# Nanobody variants against a bacterial acylphosphatase

The target is acylphosphatase (acyP) from Lacticaseibacillus paracasei.

Target sequence: MVKLAKQIVVRGRVQGVGFRWATKMIADNLDISGTIENRSDGSVFIQAAGEPLNLAKFVAKVKAGPNPYANVSTYEEQPLEDVPNFRGFQVTG

Starting nanobody, numbered sequentially along its chain: QVQLVESGGGVVQPGRSLRLSCAASGFTFSRWDMGWYRQAPGKQRELVASISDSGGYTEYADSVKGRFTISRDNSKNTMYLQMNSLKPEDTAVYYCAKDLFRPHHGYMDYWGQGTQVTVSS

Every structure and outcome here comes from comparing computer predictions of the complex, and none is measured.

## Binder position 59 and CDR3

What happens when E59->D in CDR2 is combined with F101->M in CDR3?

This variant is expected to be a weaker binder than the start, though with some doubt, so the start remains the incumbent, the best design so far. There, the binder's E59 forms a salt bridge with target R13 and rests against V17, while its F101 lies against target V17, G18, N67 and Y69. The variant cannot be placed reliably on the target, leaving its contacts unknown.

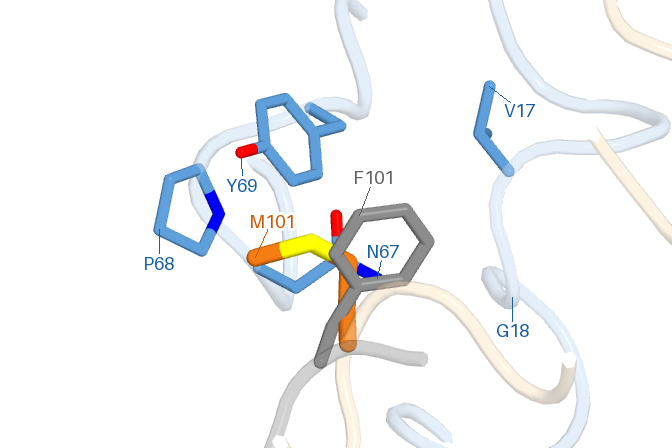
F101->M near target V17, G18, N67, P68 and Y69, with the old side chain in gray, the new one in orange and target residues in blue. In every panel, a dashed line is a polar contact in that particular model; the description keeps to bonds found in a majority of the models.

What does E59->D do alone?

It is expected to give a weaker binder and is set aside. Aspartate keeps the charge of glutamate but is one carbon shorter, so it may reach target R13 and V17 less well. That is only an inference, since no trustworthy binding arrangement emerges.

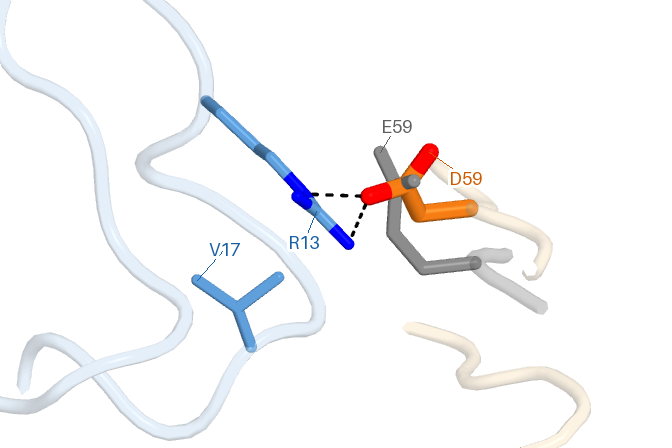
E59->D with target R13 and V17.

How does E59->N fare together with H105->P in CDR3?

The pair is expected to make a stronger binder, which becomes the incumbent. The binder's N59 gives up the salt bridge, but still touches target R13 and adds a hydrogen bond to the backbone of G16. Its P105 has no consistent contact, whereas H105 leans on target M25. Asparagine is about as long as aspartate, but its amide can donate a hydrogen bond, which may suit this target loop. Either mutation could account for the gain.

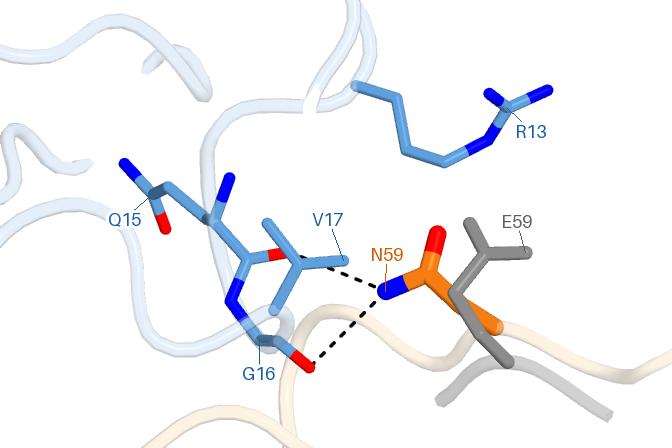
E59->N with target R13, Q15, G16 and V17.

What follows from reversing a CDR3 charge with D99->K?

A much weaker binder is expected, and D99 stays. The aspartate makes no lasting contact with the target in the incumbent, and the variant's placement is uncertain, so the contacts do not explain the result. One possibility is that D99 helps hold CDR3 in shape.

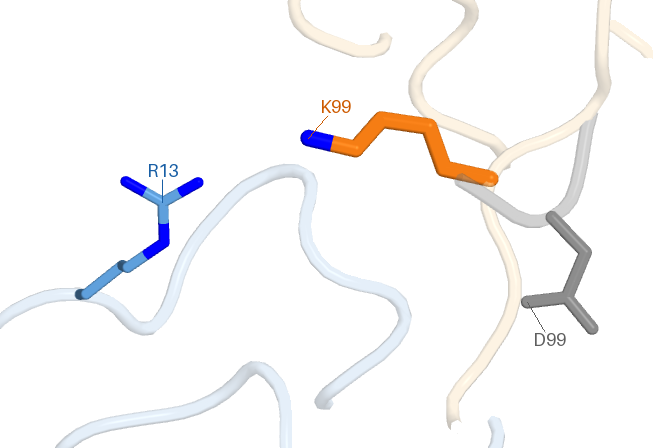
D99->K near target R13, with the old binder overlaid on the new pose.

And what about N59->T in CDR2?

This variant is expected to be a far weaker binder, so N59 is kept. The asparagine touches target R13 and bonds to the G16 backbone, while threonine yields no dependable model of the complex. Its shorter, branched side chain may be unable to put a hydrogen bond donor in the same spot.

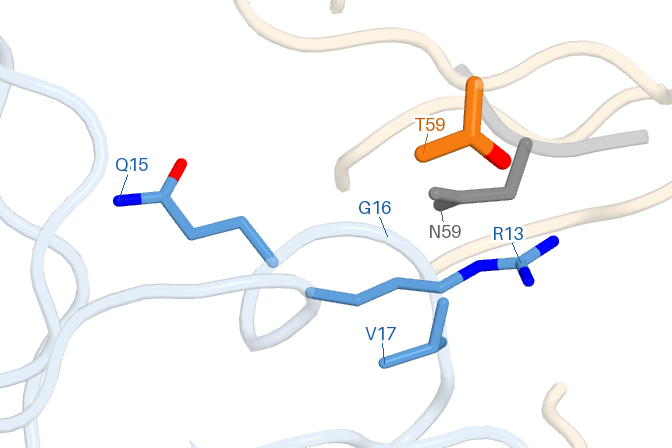
N59->T with target R13, Q15, G16 and V17.

## The loops facing target residues G16 to M25

How do the neighboring CDR2 mutations S50->Y and I51->Q affect the design?

Together they are expected to produce a much weaker binder, and neither is carried forward. In the incumbent, S50 forms a hydrogen bond with the backbone of target G16, which the binder's I51 only grazes. The variant has no convincing docked position. A tyrosine ring may be too large for a site so close to the target backbone, although losing the hydrophobic isoleucine could also unsettle CDR2.

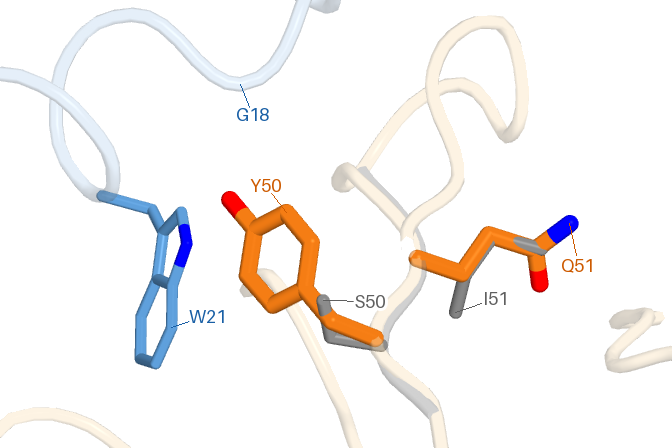
S50->Y and I51->Q near target G18 and W21, with the old binder overlaid on the new pose.

What comes of pairing W32->Y in CDR1 with R102->T in CDR3?

The result is expected to be a stronger binder and takes over as the incumbent. Both smaller side chains keep their partners: Y32 lies against target W21, and T102 against target M25. Elsewhere, the binder's D99 comes into contact with target W21, and its F101 loses touch with target N67. Less bulk may let the loops settle better on the target helix, but the two mutations' contributions cannot be separated.

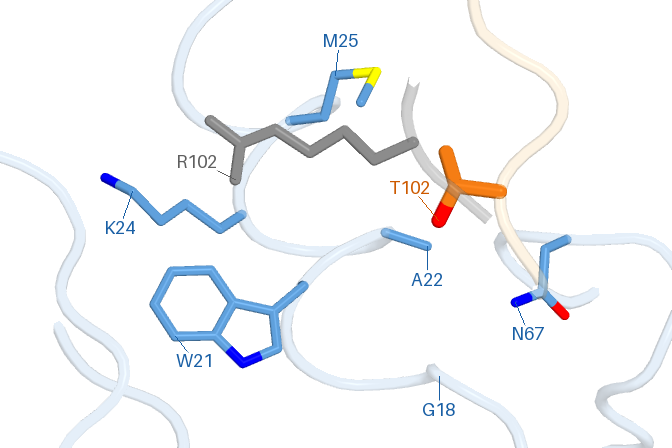
R102->T with target G18, W21, A22, K24, M25 and N67.

What is the effect of D53->I in CDR2?

The nanobody is expected to become a far weaker binder, so it keeps D53. That aspartate forms a salt bridge with target R20, which a nonpolar isoleucine cannot do. The variant's binding geometry is unresolved, but depriving the arginine of a charged partner is a plausible cause.

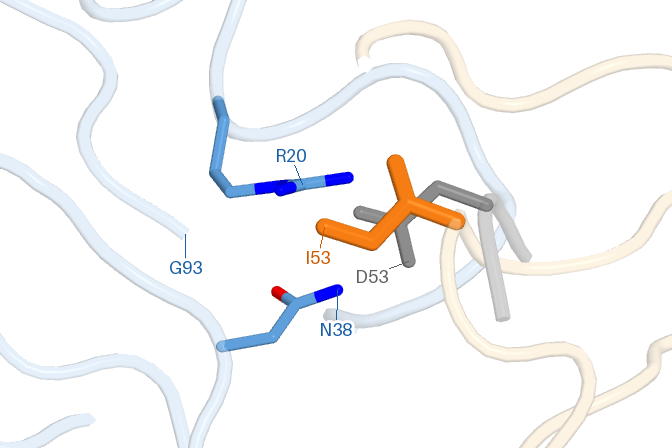
D53->I with target R20, N38 and G93.

## Binder positions 104 and 33

How does the design respond to H104->Q in CDR3?

It is expected to be about as strong a binder as before, and the incumbent stands. H104 touches target M25, while Q104 also reaches I26 and forms a hydrogen bond with N29 on the same helix. Other contacts appear too: binder N59 with the backbone of target Q15, binder F101 with target P68, and binder T102 with target A22. More contacts do not necessarily mean stronger predicted binding.

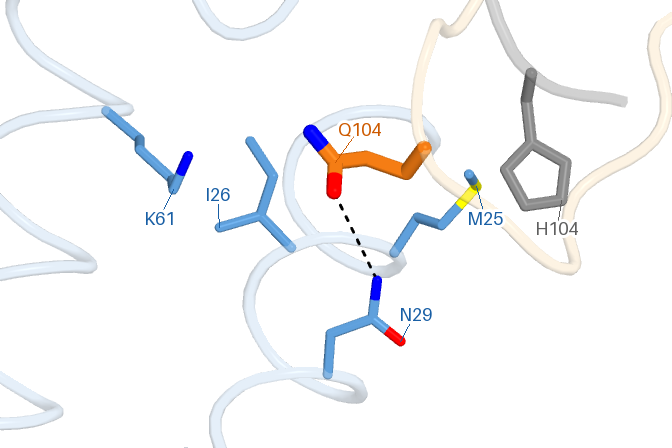
H104->Q near target M25, I26, N29 and K61, with the old binder overlaid on the new pose.

What does lengthening a CDR1 side chain with D33->E do?

A weaker binder is expected, and the mutation is dropped. The binder's D33 forms hydrogen bonds with the backbone of target G16, V17 and G18, plus a salt bridge with R20. E33 keeps these, shifts its packing from target G18 to Q15 and adds a hydrogen bond to target N38. Binder Y57, N59 and L100 also gain hydrogen bonds, while D99 loses its contact with target W21.

These contacts do not readily explain the decline. Aspartate may already fit the cradle of backbone amides, so that an extra carbon introduces strain.

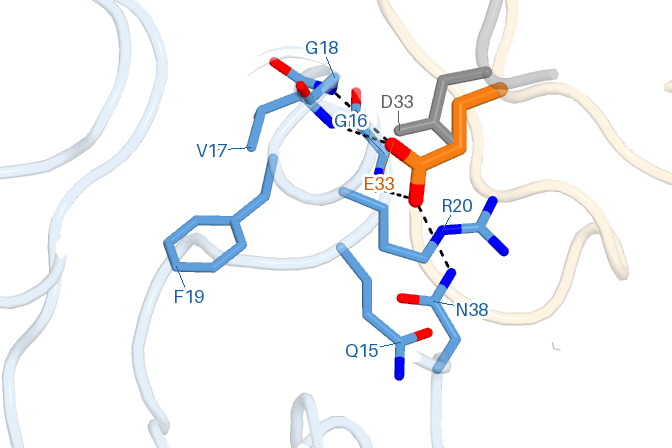
D33->E with target Q15 through R20 and N38.

What about H104->E in CDR3?

This variant is expected to be a much stronger binder and becomes the incumbent. Where histidine rests on target M25, E104 lies against M25 and I26, forms a hydrogen bond with N29 and makes a salt bridge with K61. Binder N59, F101 and T102 gain contacts with target V17, P68 and A22, respectively.

Glutamine has nearly the same shape and reaches the same M25, I26 and N29 without a predicted benefit. The comparison suggests that the negative charge, paired with target K61, makes the difference.

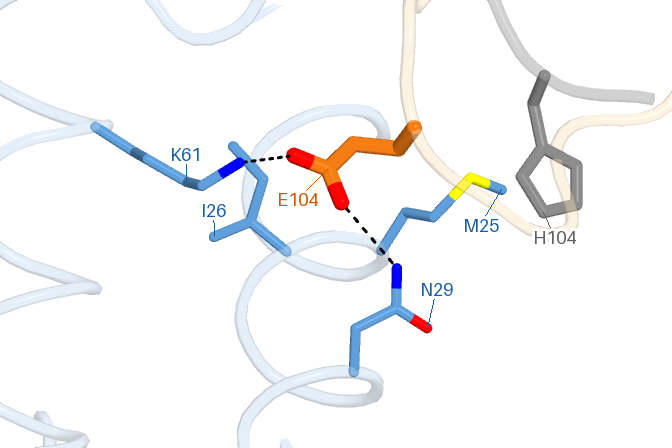
H104->E near target M25, I26, N29 and K61, with the old binder overlaid on the new pose.

## Across the three CDRs

What happens when I51->N in CDR2 accompanies F101->Y in CDR3?

The combination is expected to be a weaker binder and is not adopted. Contacts change little: binder position 51 still just brushes target G16, and Y101 sits against target P68 and Y69 as F101 does. The binder's Y57 even gains a hydrogen bond to the backbone of target S40. None of this accounts for the result, though both mutations add polarity where hydrophobic side chains may fit better.

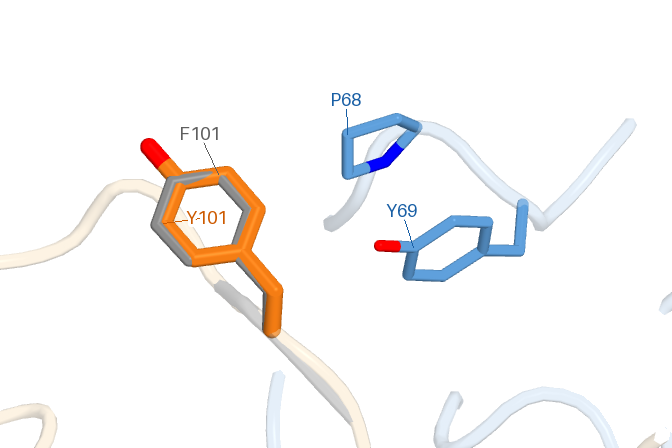
F101->Y with target P68 and Y69.

How do two lysines in CDR2, S50->K and Y57->K, fare?

They are expected to give a far weaker binder, leaving the incumbent in place. There, S50 bonds to the backbone of target G16, while Y57 lies against target Q15 and G42 and bonds to the G42 backbone. The variant's position on the target is too uncertain to interpret. Long, positive side chains may fit poorly near target R13 and R20, but neither mutation can be singled out.

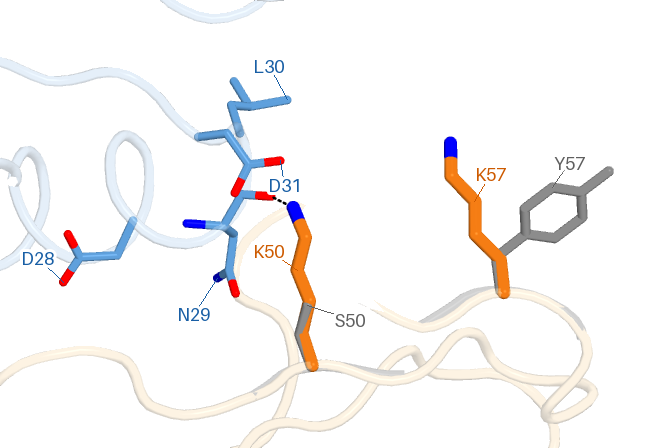
S50->K and Y57->K with target D28, N29, L30 and D31, the old binder being overlaid on the new pose.

What results from D33->Q in CDR1 with G106->I in CDR3?

A much weaker binder is expected, so both mutations are discarded. The incumbent's D33 holds the backbone of target V17 and G18 and pairs with R20, while its G106 only skims target M25. No reliable complex emerges for the variant. Glutamine lacks the charge for the salt bridge, and isoleucine may crowd or stiffen CDR3, so either could be responsible.

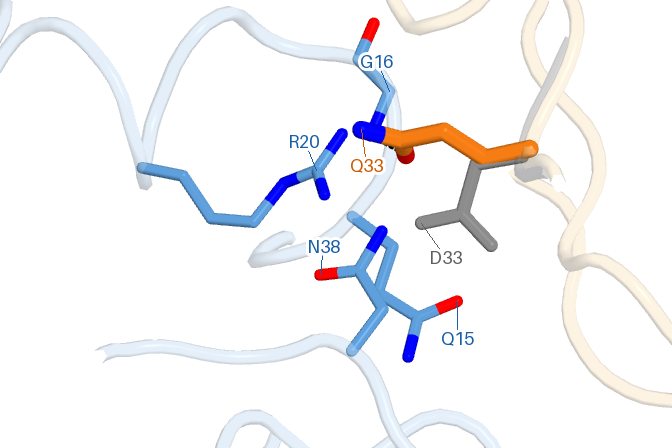
D33->Q near target Q15, G16, R20 and N38, with the old binder overlaid on the new pose.

## The whole interface

The best design carries W32->Y, E59->N, R102->T, H104->E and H105->P. It is expected to be a much stronger binder than the start, and its interface is predicted with confidence.

Final sequence: QVQLVESGGGVVQPGRSLRLSCAASGFTFSRYDMGWYRQAPGKQRELVASISDSGGYTNYADSVKGRFTISRDNSKNTMYLQMNSLKPEDTAVYYCAKDLFTPEPGYMDYWGQGTQVTVSS

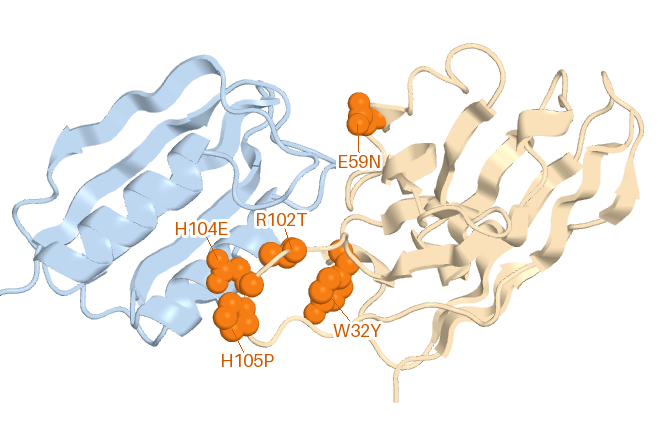
The final complex, with the target in pale blue, the binder in pale orange and side chains that differ from the start as orange spheres.

What does this target want from a binder?

The predictions favor well-placed acidic side chains: D33 against the backbone of target V17 and G18, both D33 and D53 paired with target R20, and E104 reaching target K61. Length appears to matter as well as charge, since aspartate is preferred to glutamate at 33. Beside the target's R13 to V17 loop, they favor asparagine at binder position 59 and retain the small, polar S50.

Aromatic and hydrophobic contacts surround these polar ones. In the favored design, Y32 meets target W21, Y57 meets target Q15 and G42, and Y107 meets target M25. The binder's L100 and F101 join framework residues Y37 and L47 around target Y69.

The predictions disfavor a hydrophobic isoleucine at 53, aspartate or threonine at 59, and lysine at 99. With less certainty, because the evidence comes from paired mutations, they also argue against bulk at 50 or 106, polar residues at 51, lysine at 57, replacing F101 and removing the charge at 33.